Designing an antibody against a Bacillota cupin protein

The target is a cupin domain-containing protein from Bacillota.

Target sequence: MIAKKEARSYVYVIKGVRRKTLAVGDKGLMSQFLLEEGAVLPLHSHPHEQIGYLQSGEIVLVIGEEEHLLQAGDSWAIPADMPHAARAVKDSAALEVFMPVRQDYLD

Its site spans strands and loops, where nonpolar residues such as Ile14, Pro42, Leu43, Val60 and Val62 lie among the charges of Lys15, Glu65, Glu67 and Asp81. The binder is an antibody Fv.

Starting sequences: VH: EVQLVESGAEVVKPGASVKMSCKASGYTLTNDYVHWIKQTPGQGLEWIGAIYPKLDTASYTQKFKVKATLTSDKSSSTAYMQLSSLTSEDSAVYFCARALTTEWTMTAYWGQGTSVTVSS VL: DIVMTQSPASLTVSLGQRATISCRASKSKKKYGVTFHHWYQQRPGQPPKLLIYLEDILQSGVPARFNGSGSGTDFTLNIHPVEEEDAATYYCQHQRIVPITFGSGTKLEIK

Predicted structure:
């Protein structure tokens, strides 16, 4: 199934963070996250496994008790229910695939 | 409506154990951390630890690793904390709490507190 | 562990004036030190109530006279104008992952 870039609009997540759901399959969902420099995605967890890729920018990704500085081109896998957070060092764009599909990200 | 209702006050002897409960309603217990916080007069708030019921995993501060045991019962939507080897320093009000949203960990929903008095 | 230093321990403010409460976190040993800070209000006989989260975002139902600010290790809660109902103890909270640390509290009294 094809999702054109105009199919959905960005949804504000929290100050300095927006997301847009891109492709949706039967087993997973891809979203794009845009983070402004200095923005924080606070500590959270969810039952979905998450695989991400940093398209641009620079972030600090916190998984469990470990901090990881990431540059464009880096990727990560976060197990289901693992606490994680992020801070954007620069304006950043990330792709995130959630498995299974996050129902709360549809619309 | 998210609600956390804690068990009633306890008066116990030194050296004993106490197990208090925190019953959740208005959300699914297994999908969020349950935090436990101790409050003593004049000393403020101390975070004891948290349990993630879905994985049955608990984390504790170093001070409470031996003192406290966190468990949960998913079928009754209840989290528990057991305090062992009680002394007068354990006399306090104990709160359970959970996050503002299921995905965020800012503690916004608090139980009413369980008073524990350890008397000789 | 992070040590939270909250000042003052108590504060008496005239009705309608400004109350200022400060909180300082010790520096993290983690390389980048990603942390989160919140403020709680506790009235006598009640559990704590989330007031401000992520430094400066007001929780739903909190009046605009409450203002949070700061970054890094230094955070400030301002209340202006102070109302009688604001008499309470205020706690800052430092959060990193699971270890959560509260400040020692500031008791606000209105004269």
């Amino acid at each position: 199934m094809i999702a054109k870039k105009e199919a959905r609009s960005y949804v504000y997540v929290i100050k300095g963070v927006r997301r847009k759901t891109l492709a949706v399959g039967d087993k997973g969902l891809m979203s794009q996250f845009l983070l402004e420099e200095g923005a924080v995605l606070p500590l959270h967890s969810h039952p979905h496994e998450q695989i991400g890729y940093l398209q641009s920018g620079e972030i600090v990704l916190v998984i469990g008790e470990e901090e990881h500085l990431l540059q464009a081109g880096d990727s990560w896998a976060i197990p289901a229910d693992m606490p994680h957070a992020a801070r954007a060092v620069k304006d950043s764009a990330a792709l995130e695939v959630f498995m299974p599909v996050r129902q709360d990200y549809l619309d | 409506e998210v609600q956390l209702v804690e068990s009633g006050a306890e008066v116990v002897k030194p050296g004993a154990s106490v197990k208090m409960s925190c019953k959740a309603s208005g959300y699914t217990l297994t999908n969020d951390y349950v935090h436990w916080i101790k409050q003593t007069p004049g000393q403020g708030l101390e975070w004891i630890g948290a349990i993630y019921p879905k994985l049955d995993t608990a984390s504790y501060t170093q001070k409470f690793k031996v003192k406290a045991t966190l468990t949960s019962d998913k079928s009754s939507s209840t989290a528990y904390m057991q305090l062992s080897s009680l002394t007068s320093e354990d006399s306090a009000v104990y709160f359970c709490a959970r996050a503002l949203t299921t995905e965020w960990t800012m503690t916004a929903y608090w139980g009413q507190g369980t008073s524990v008095t350890v008397s000789s | 562990d992070i040590v939270m230093t909250q000042s003052p321990a108590s504060l008496t403010v005239s009705l309608g004036q400004r109350a200022t409460i400060s909180c300082r976190a010790s520096k993290s040993k983690k390389k980048y030190g990603v942390t989160f800070h919140h403020w709680y209000q506790q009235r006598p006989g009640q559990p704590p109530k989330l007031l401000i989260y992520l430094e400066d975002i007001l929780q739903s139902g909190v009046p605009a006279r409450f203002n949070g600010s700061g970054s890094g290790t230094d955070f400030t809660l301002n209340i202006h104008p102070v109302e009688e109902e604001d008499a309470a103890t205020y706690y800052c909270q430092h959060q990193r992952i699971v270890p959560i640390t509260f400040g020692s509290g500031t008791k606000l009294e209105i004269k």

Binder residues carry H: for the heavy chain or L: for the light chain, target residues have no prefix, and numbering is sequential along each chain. All complexes are computer models, and the outcomes drawn from them are predictions rather than measurements. Each step mutates the working design, the best so far, and is compared with it.

1. What does L:G33V/L:I57L do? Predicted affinity decreases, and the pair is dropped. In CDR-L1, the L:Gly33 backbone hydrogen-bonds to Glu67, while L:Ile57 in CDR-L2 rests on Ile14. The variant cannot be placed reliably, so its contacts offer no explanation.

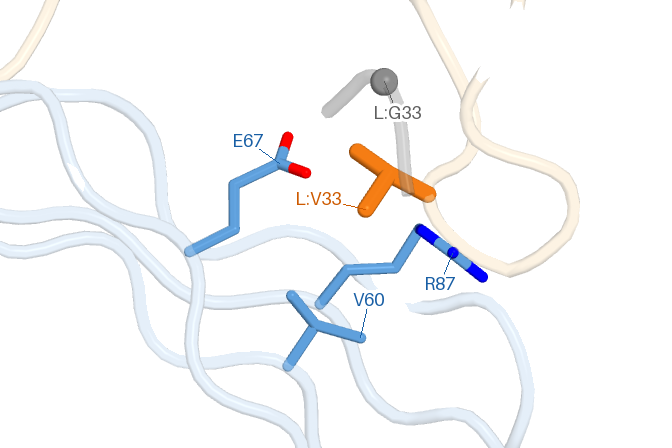
L:G33V overlaid on the earlier pose near Val60, Glu67 and Arg87, with the old side chain gray, the new one orange and target residues blue. The close-ups each come from a single predicted structure, whose polar contacts are dashed; the text goes by what most predictions agree on, which may be fewer bonds.

2. How does L:G33R/L:F36V fare? It brings a large predicted loss and is discarded. L:Phe36 in CDR-L1 covers Val40, Pro42, Leu43 and Ala85. Valine may cover less, or arginine may crowd the loop near Glu67, but there is no trustworthy pose to check.

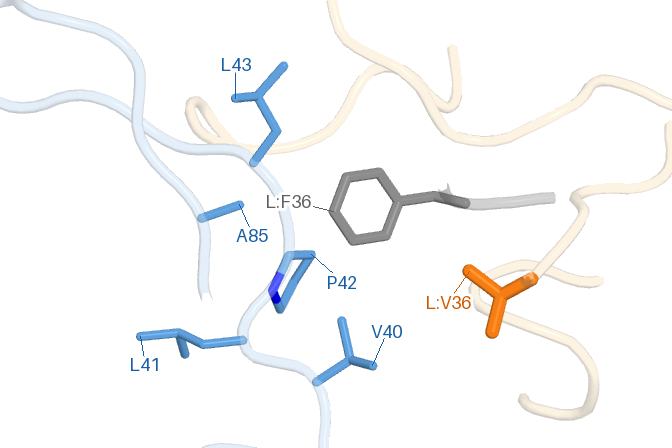
L:F36V overlaid on the earlier pose near Val40, Pro42 and Leu43.

3. What follows from H:Y33D/H:W104F? Predicted affinity falls sharply, so neither stays. H:Tyr33 in CDR-H1 lies against Pro83, and H:Trp104 in CDR-H3 against Ile14 and Pro42. Losing aromatic surface is a plausible cost, though the new pose is uncertain.

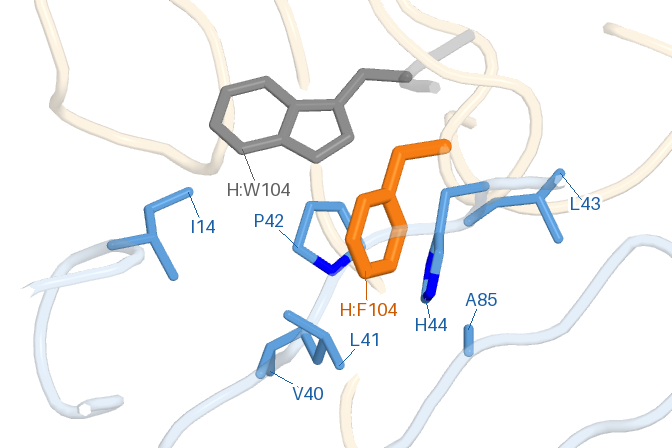
H:W104F overlaid on the earlier pose near Ile14, Pro42 and His44.

4. What about H:M106L/L:P99R? A large predicted gain makes this the working design. Neither original residue contacts the target steadily. Nor does H:Leu106 in CDR-H3, while L:Arg99 in CDR-L3 only grazes Glu65. The pose shifts, however: H:Asn31 hydrogen-bonds to Asp81, H:Tyr33 reaches Leu43 and H:Leu55 meets Met82. H:Glu103 leaves both its salt bridge with Arg102 and the like charge of Asp104, and L:Lys30 releases the Glu65 backbone. The benefit therefore seems indirect.

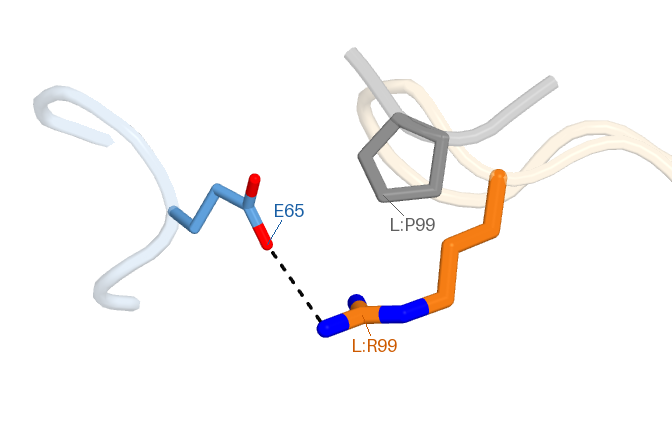
L:P99R beside Glu65.

5. How does H:L55N/L:I97K compare? It is rejected with a large predicted loss. H:Leu55 in CDR-H2 touches Met82, and L:Ile97 in CDR-L3 nestles among Leu43, Val62, Glu65 and Glu67. Two polar replacements may disturb this packing, but no dependable pose emerges.

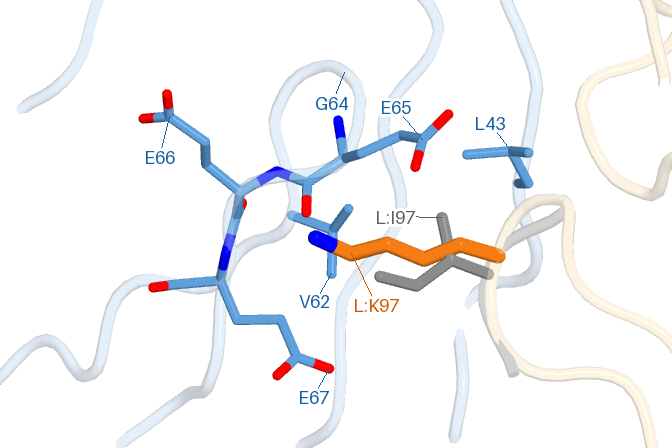
L:I97K overlaid on the earlier pose near Leu43, Val62, Glu65 and Glu67.

6. What happens with H:Y33V/H:Y52F? Predicted affinity drops steeply, and the working design stands. Valine loses the contacts with Leu43 and Pro83. In CDR-H2, H:Phe52 still meets Pro83 but lacks the hydroxyl for hydrogen bonds to Ser45 and the Asp81 backbone. H:Thr101 also lets go of Ser45, suggesting that a polar network comes apart.

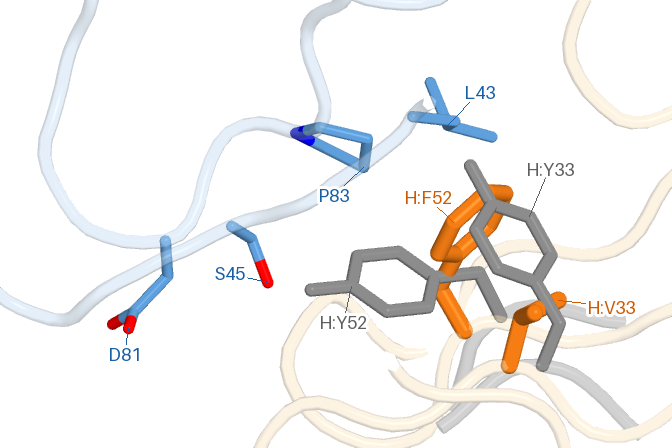
H:Y33V/H:Y52F with Leu43, Ser45, Asp81 and Pro83.

7. Where does H:N31H/L:Y32L lead? Predicted affinity is about unchanged, and the pair is not adopted. Histidine preserves the CDR-H1 hydrogen bond to Asp81. Leucine gives up tyrosine's packing against Val60 and Leu69 and merely brushes Glu67 and Arg87, so that ring may be dispensable.

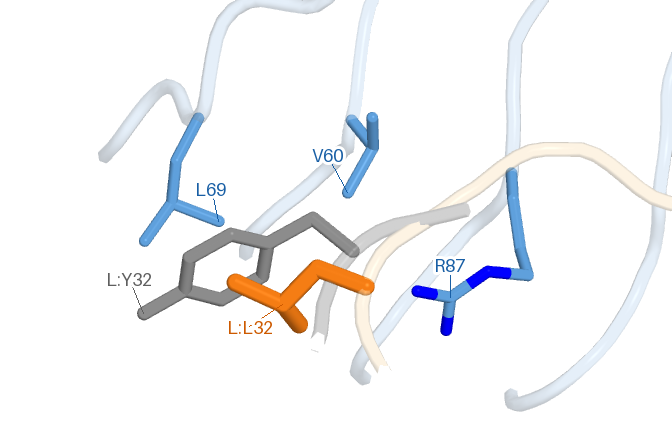
L:Y32L with Val60, Leu69 and Arg87.

8. What does H:S59R/H:T102Q/L:V34D/L:D56Q yield? The predicted loss is large, and none is kept. Beforehand, H:Ser59 hydrogen-bonds to Glu65, H:Thr102 skims Ser45, L:Val34 sits against Val60, Val62 and Ala86, and L:Asp56 pairs with Lys15. A charge in valine's nonpolar niche could be costly, but four mutations and an unreliable pose leave the cause open.

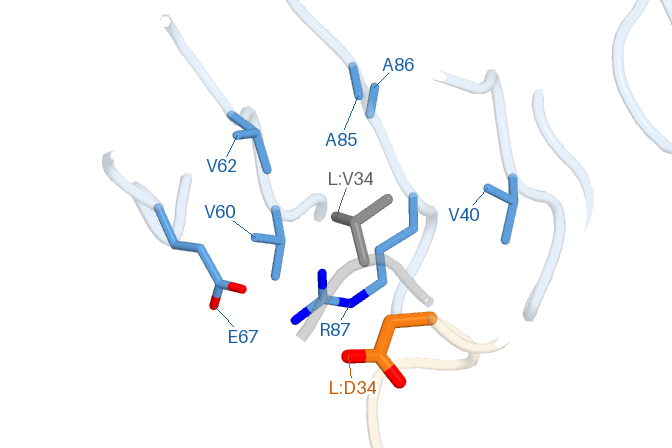
L:V34D with Val60, Val62, Glu67 and Ala86.

9. And L:T35Y/L:R96I? Predicted affinity decreases, so both are set aside. Tyrosine loses threonine's faint contact with Val40, and isoleucine removes the CDR-L3 salt bridge to Glu67. New contacts elsewhere apparently fail to offset this and the lost hydrogen bonds to Asp81 and Ser45.

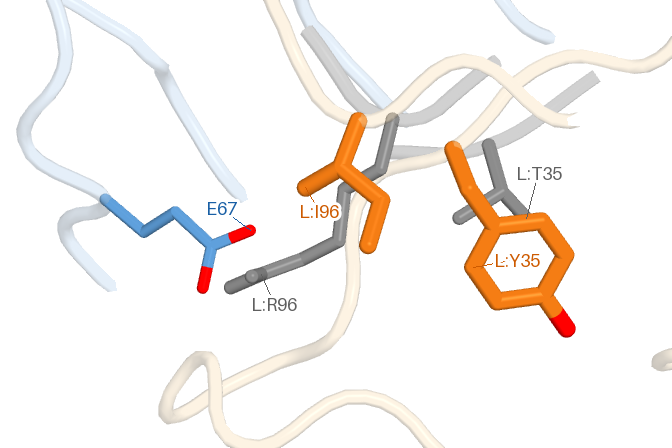
L:T35Y/L:R96I with Glu67.

10. What comes of H:Y33R/L:F36L? A large predicted loss rules it out. Leucine retains the packing against Val40 and Pro42, whereas arginine hardly reaches tyrosine's partners, Leu43 and Pro83. That points toward the heavy-chain mutation without isolating it.

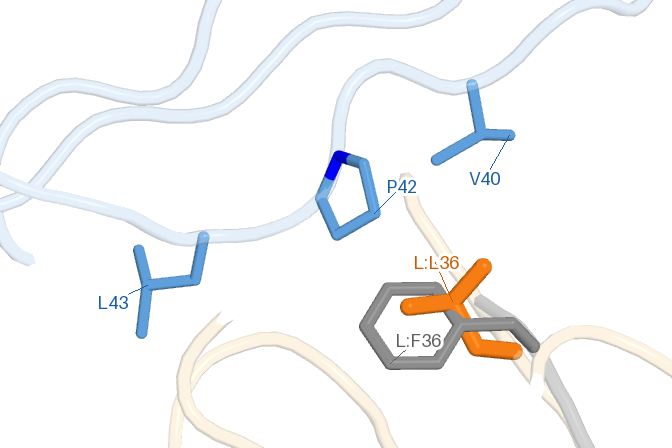
L:F36L with Val40, Pro42 and Leu43.

11. How does H:Y33F/H:T101S/L:G33T/L:V98L perform? Predicted affinity decreases greatly, and the set is dropped. Phenylalanine keeps Pro83 but loses Leu43, and serine keeps Ser45 but loses His44. L:Thr33 adds hydrogen bonds to Glu67 and Arg87, and L:Leu98 settles against Leu43. Elsewhere, H:Asn31 releases Asp81, H:Ser59 releases Glu65 and L:Tyr32 leaves Val60, so the losses may outweigh the additions.

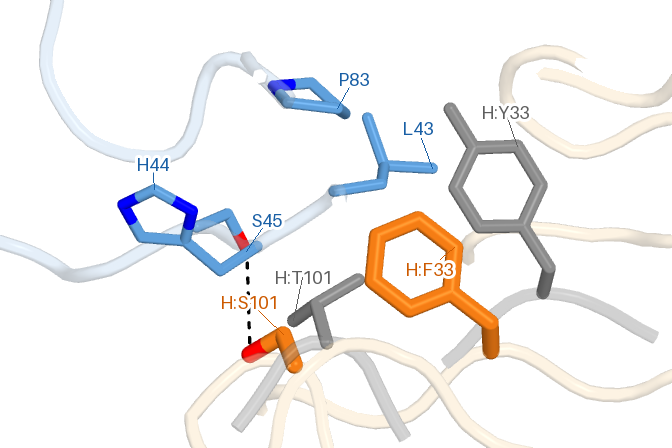
H:Y33F/H:T101S with Leu43, His44, Ser45 and Pro83.

12. What is the effect of H:T101P/L:V98N? It gives a large predicted loss and goes no further. H:Thr101 in CDR-H3 touches His44 and hydrogen-bonds to Ser45, partly backbone to backbone. Proline, which lacks a backbone NH, holds no steady contact, and H:Thr105 loses Leu43, suggesting a disturbed loop. L:Asn98, like valine, only brushes Leu43 and Glu65.

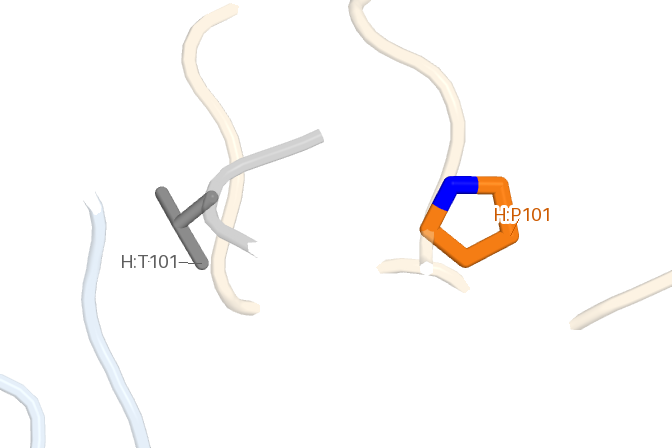
H:T101P, with the old binder overlaid on the new pose and no target residue close enough to draw.

13. What does L:I57T/L:I97K change? Predicted affinity declines, leaving the working design in place. Threonine loses isoleucine's contact with Lys15, and nearby L:Leu54 releases Ile14 and Lys15. Lysine gives up Leu43 but keeps Val62, Glu65 and Glu67, adding a hydrogen bond to the Glu65 backbone. The loosened CDR-L2 may account for the loss.

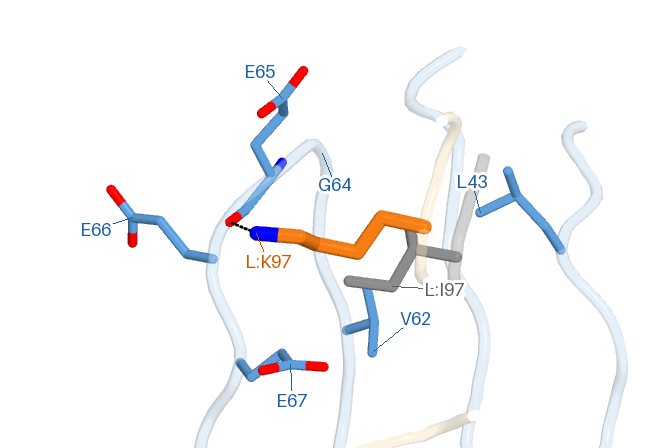
L:I97K with Leu43, Val62, Glu65 and Glu67.

14. How about H:T101Y/H:T105Y? The result is a predicted loss, and neither is retained. H:Tyr101 loses threonine's hydrogen bonds to Ser45. H:Tyr105 spreads across Leu43, His44 and Ser45 and bonds to Ser45, but forfeits the bond to the Leu43 backbone. Smaller side chains seem to fit this loop better.

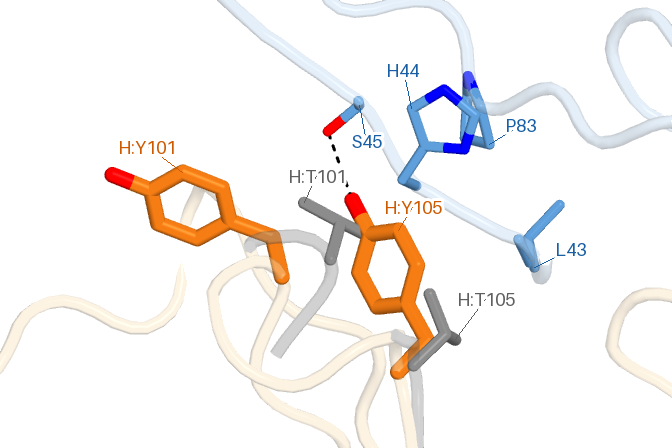
H:T101Y/H:T105Y with Leu43, His44 and Ser45.

15. What results from L:K30D/L:F36E? Predicted affinity increases, and both join the working design. Glutamate keeps phenylalanine's contact with Pro42 and trades Val40 for a hydrogen bond to the Leu43 backbone, which may suit this loop. L:Asp30 replaces a lysine without steady contacts and approaches the like charge of Glu67, normally a penalty. New contacts from L:Lys31 and L:Val34 to Arg87, and from L:Ile57 to Ile14, may compensate.

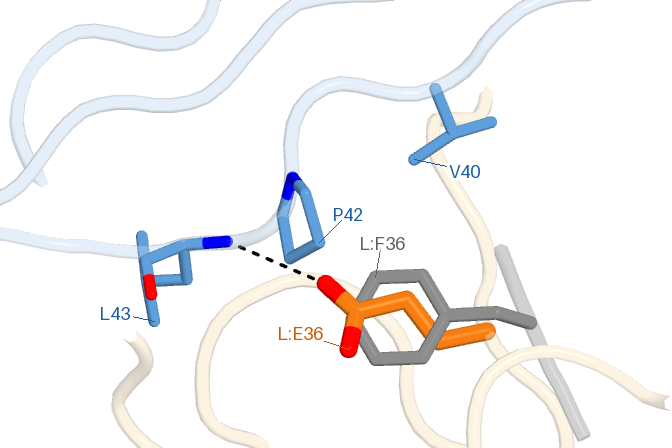
L:F36E with Val40, Pro42 and Leu43.

16. How does H:W104G/L:I97K turn out? Predicted affinity plunges, and the pair is discarded. H:Trp104 spans Val13, Ile14, Leu41, Pro42 and His44, a surface glycine cannot cover. This probably matters, though the pose is uncertain and lysine's share is unknown.

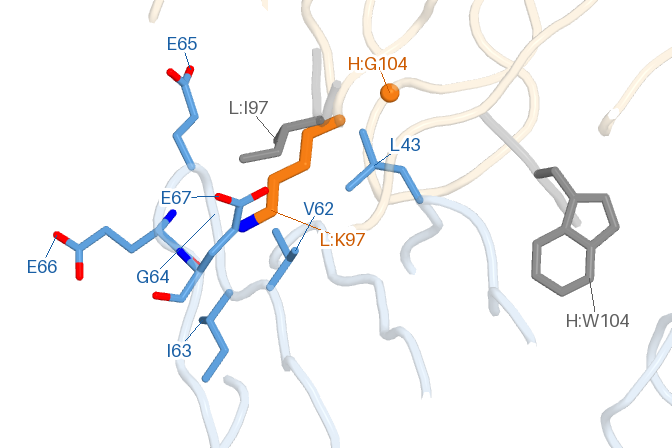
H:W104G/L:I97K overlaid on the earlier pose, with Leu43, Val62, Glu65 and Glu67.

17. What does H:Y33F/H:T101S/L:G33T/L:I97K bring? A predicted gain carries all four forward. Lysine loses Leu43 but keeps its other packing, and adds a salt bridge to Glu65 and a hydrogen bond to that residue's backbone. H:Ser101 bonds to Ser45, which threonine no longer holds. L:Thr33 adds packing against Glu67, and H:Phe33 keeps only Pro83. The H:Lys54 salt bridge to Asp81 is lost. Each mutation also appears in a losing variant, so its value seems to depend on its companions.

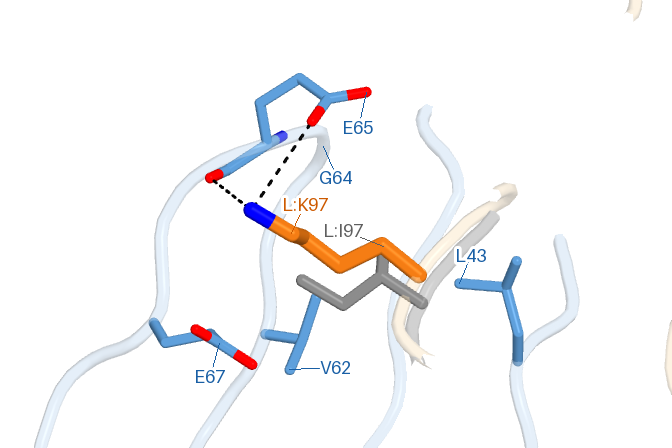
L:I97K with Val62, Gly64, Glu65 and Glu67.

The best design comes from step 17 and shows a large predicted gain over the start, with a confidently modelled interface. It carries H:Y33F/H:T101S/H:M106L and L:K30D/L:G33T/L:F36E/L:I97K/L:P99R.

Final sequences: VH: EVQLVESGAEVVKPGASVKMSCKASGYTLTNDFVHWIKQTPGQGLEWIGAIYPKLDTASYTQKFKVKATLTSDKSSSTAYMQLSSLTSEDSAVYFCARALSTEWTLTAYWGQGTSVTVSS VL: DIVMTQSPASLTVSLGQRATISCRASKSKDKYTVTEHHWYQQRPGQPPKLLIYLEDILQSGVPARFNGSGSGTDFTLNIHPVEEEDAATYYCQHQRKVRITFGSGTKLEIK

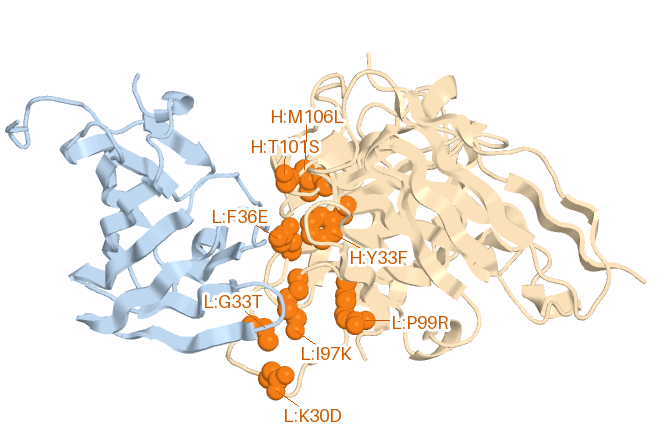
The final complex, with the target pale blue, the binder pale orange and side chains that differ from the start as orange spheres.

The predictions favor nonpolar cover at several patches: a large aromatic at H:104 over Ile14 and Pro42, aromatic rings at H:33 and H:52 against Pro83, and valine at L:34 by Val60 and Val62. Along the target loop from Leu43 to Ser45, they favor hydrogen bonds from H:Tyr52, L:Glu36 and small hydroxyl-bearing residues at H:101 and H:105. Complementary charges complete the modelled interface, with L:Glu55 and L:Asp56 facing Lys15, L:Arg96 facing Glu67 and, in the final combination, L:Lys97 facing Glu65.

They disfavor shrinking H:Trp104, removing the ring at H:33, placing proline or tyrosine at H:101, charging L:34 and removing the charge at L:96. Because every step combines mutations, these preferences for single positions remain inferences.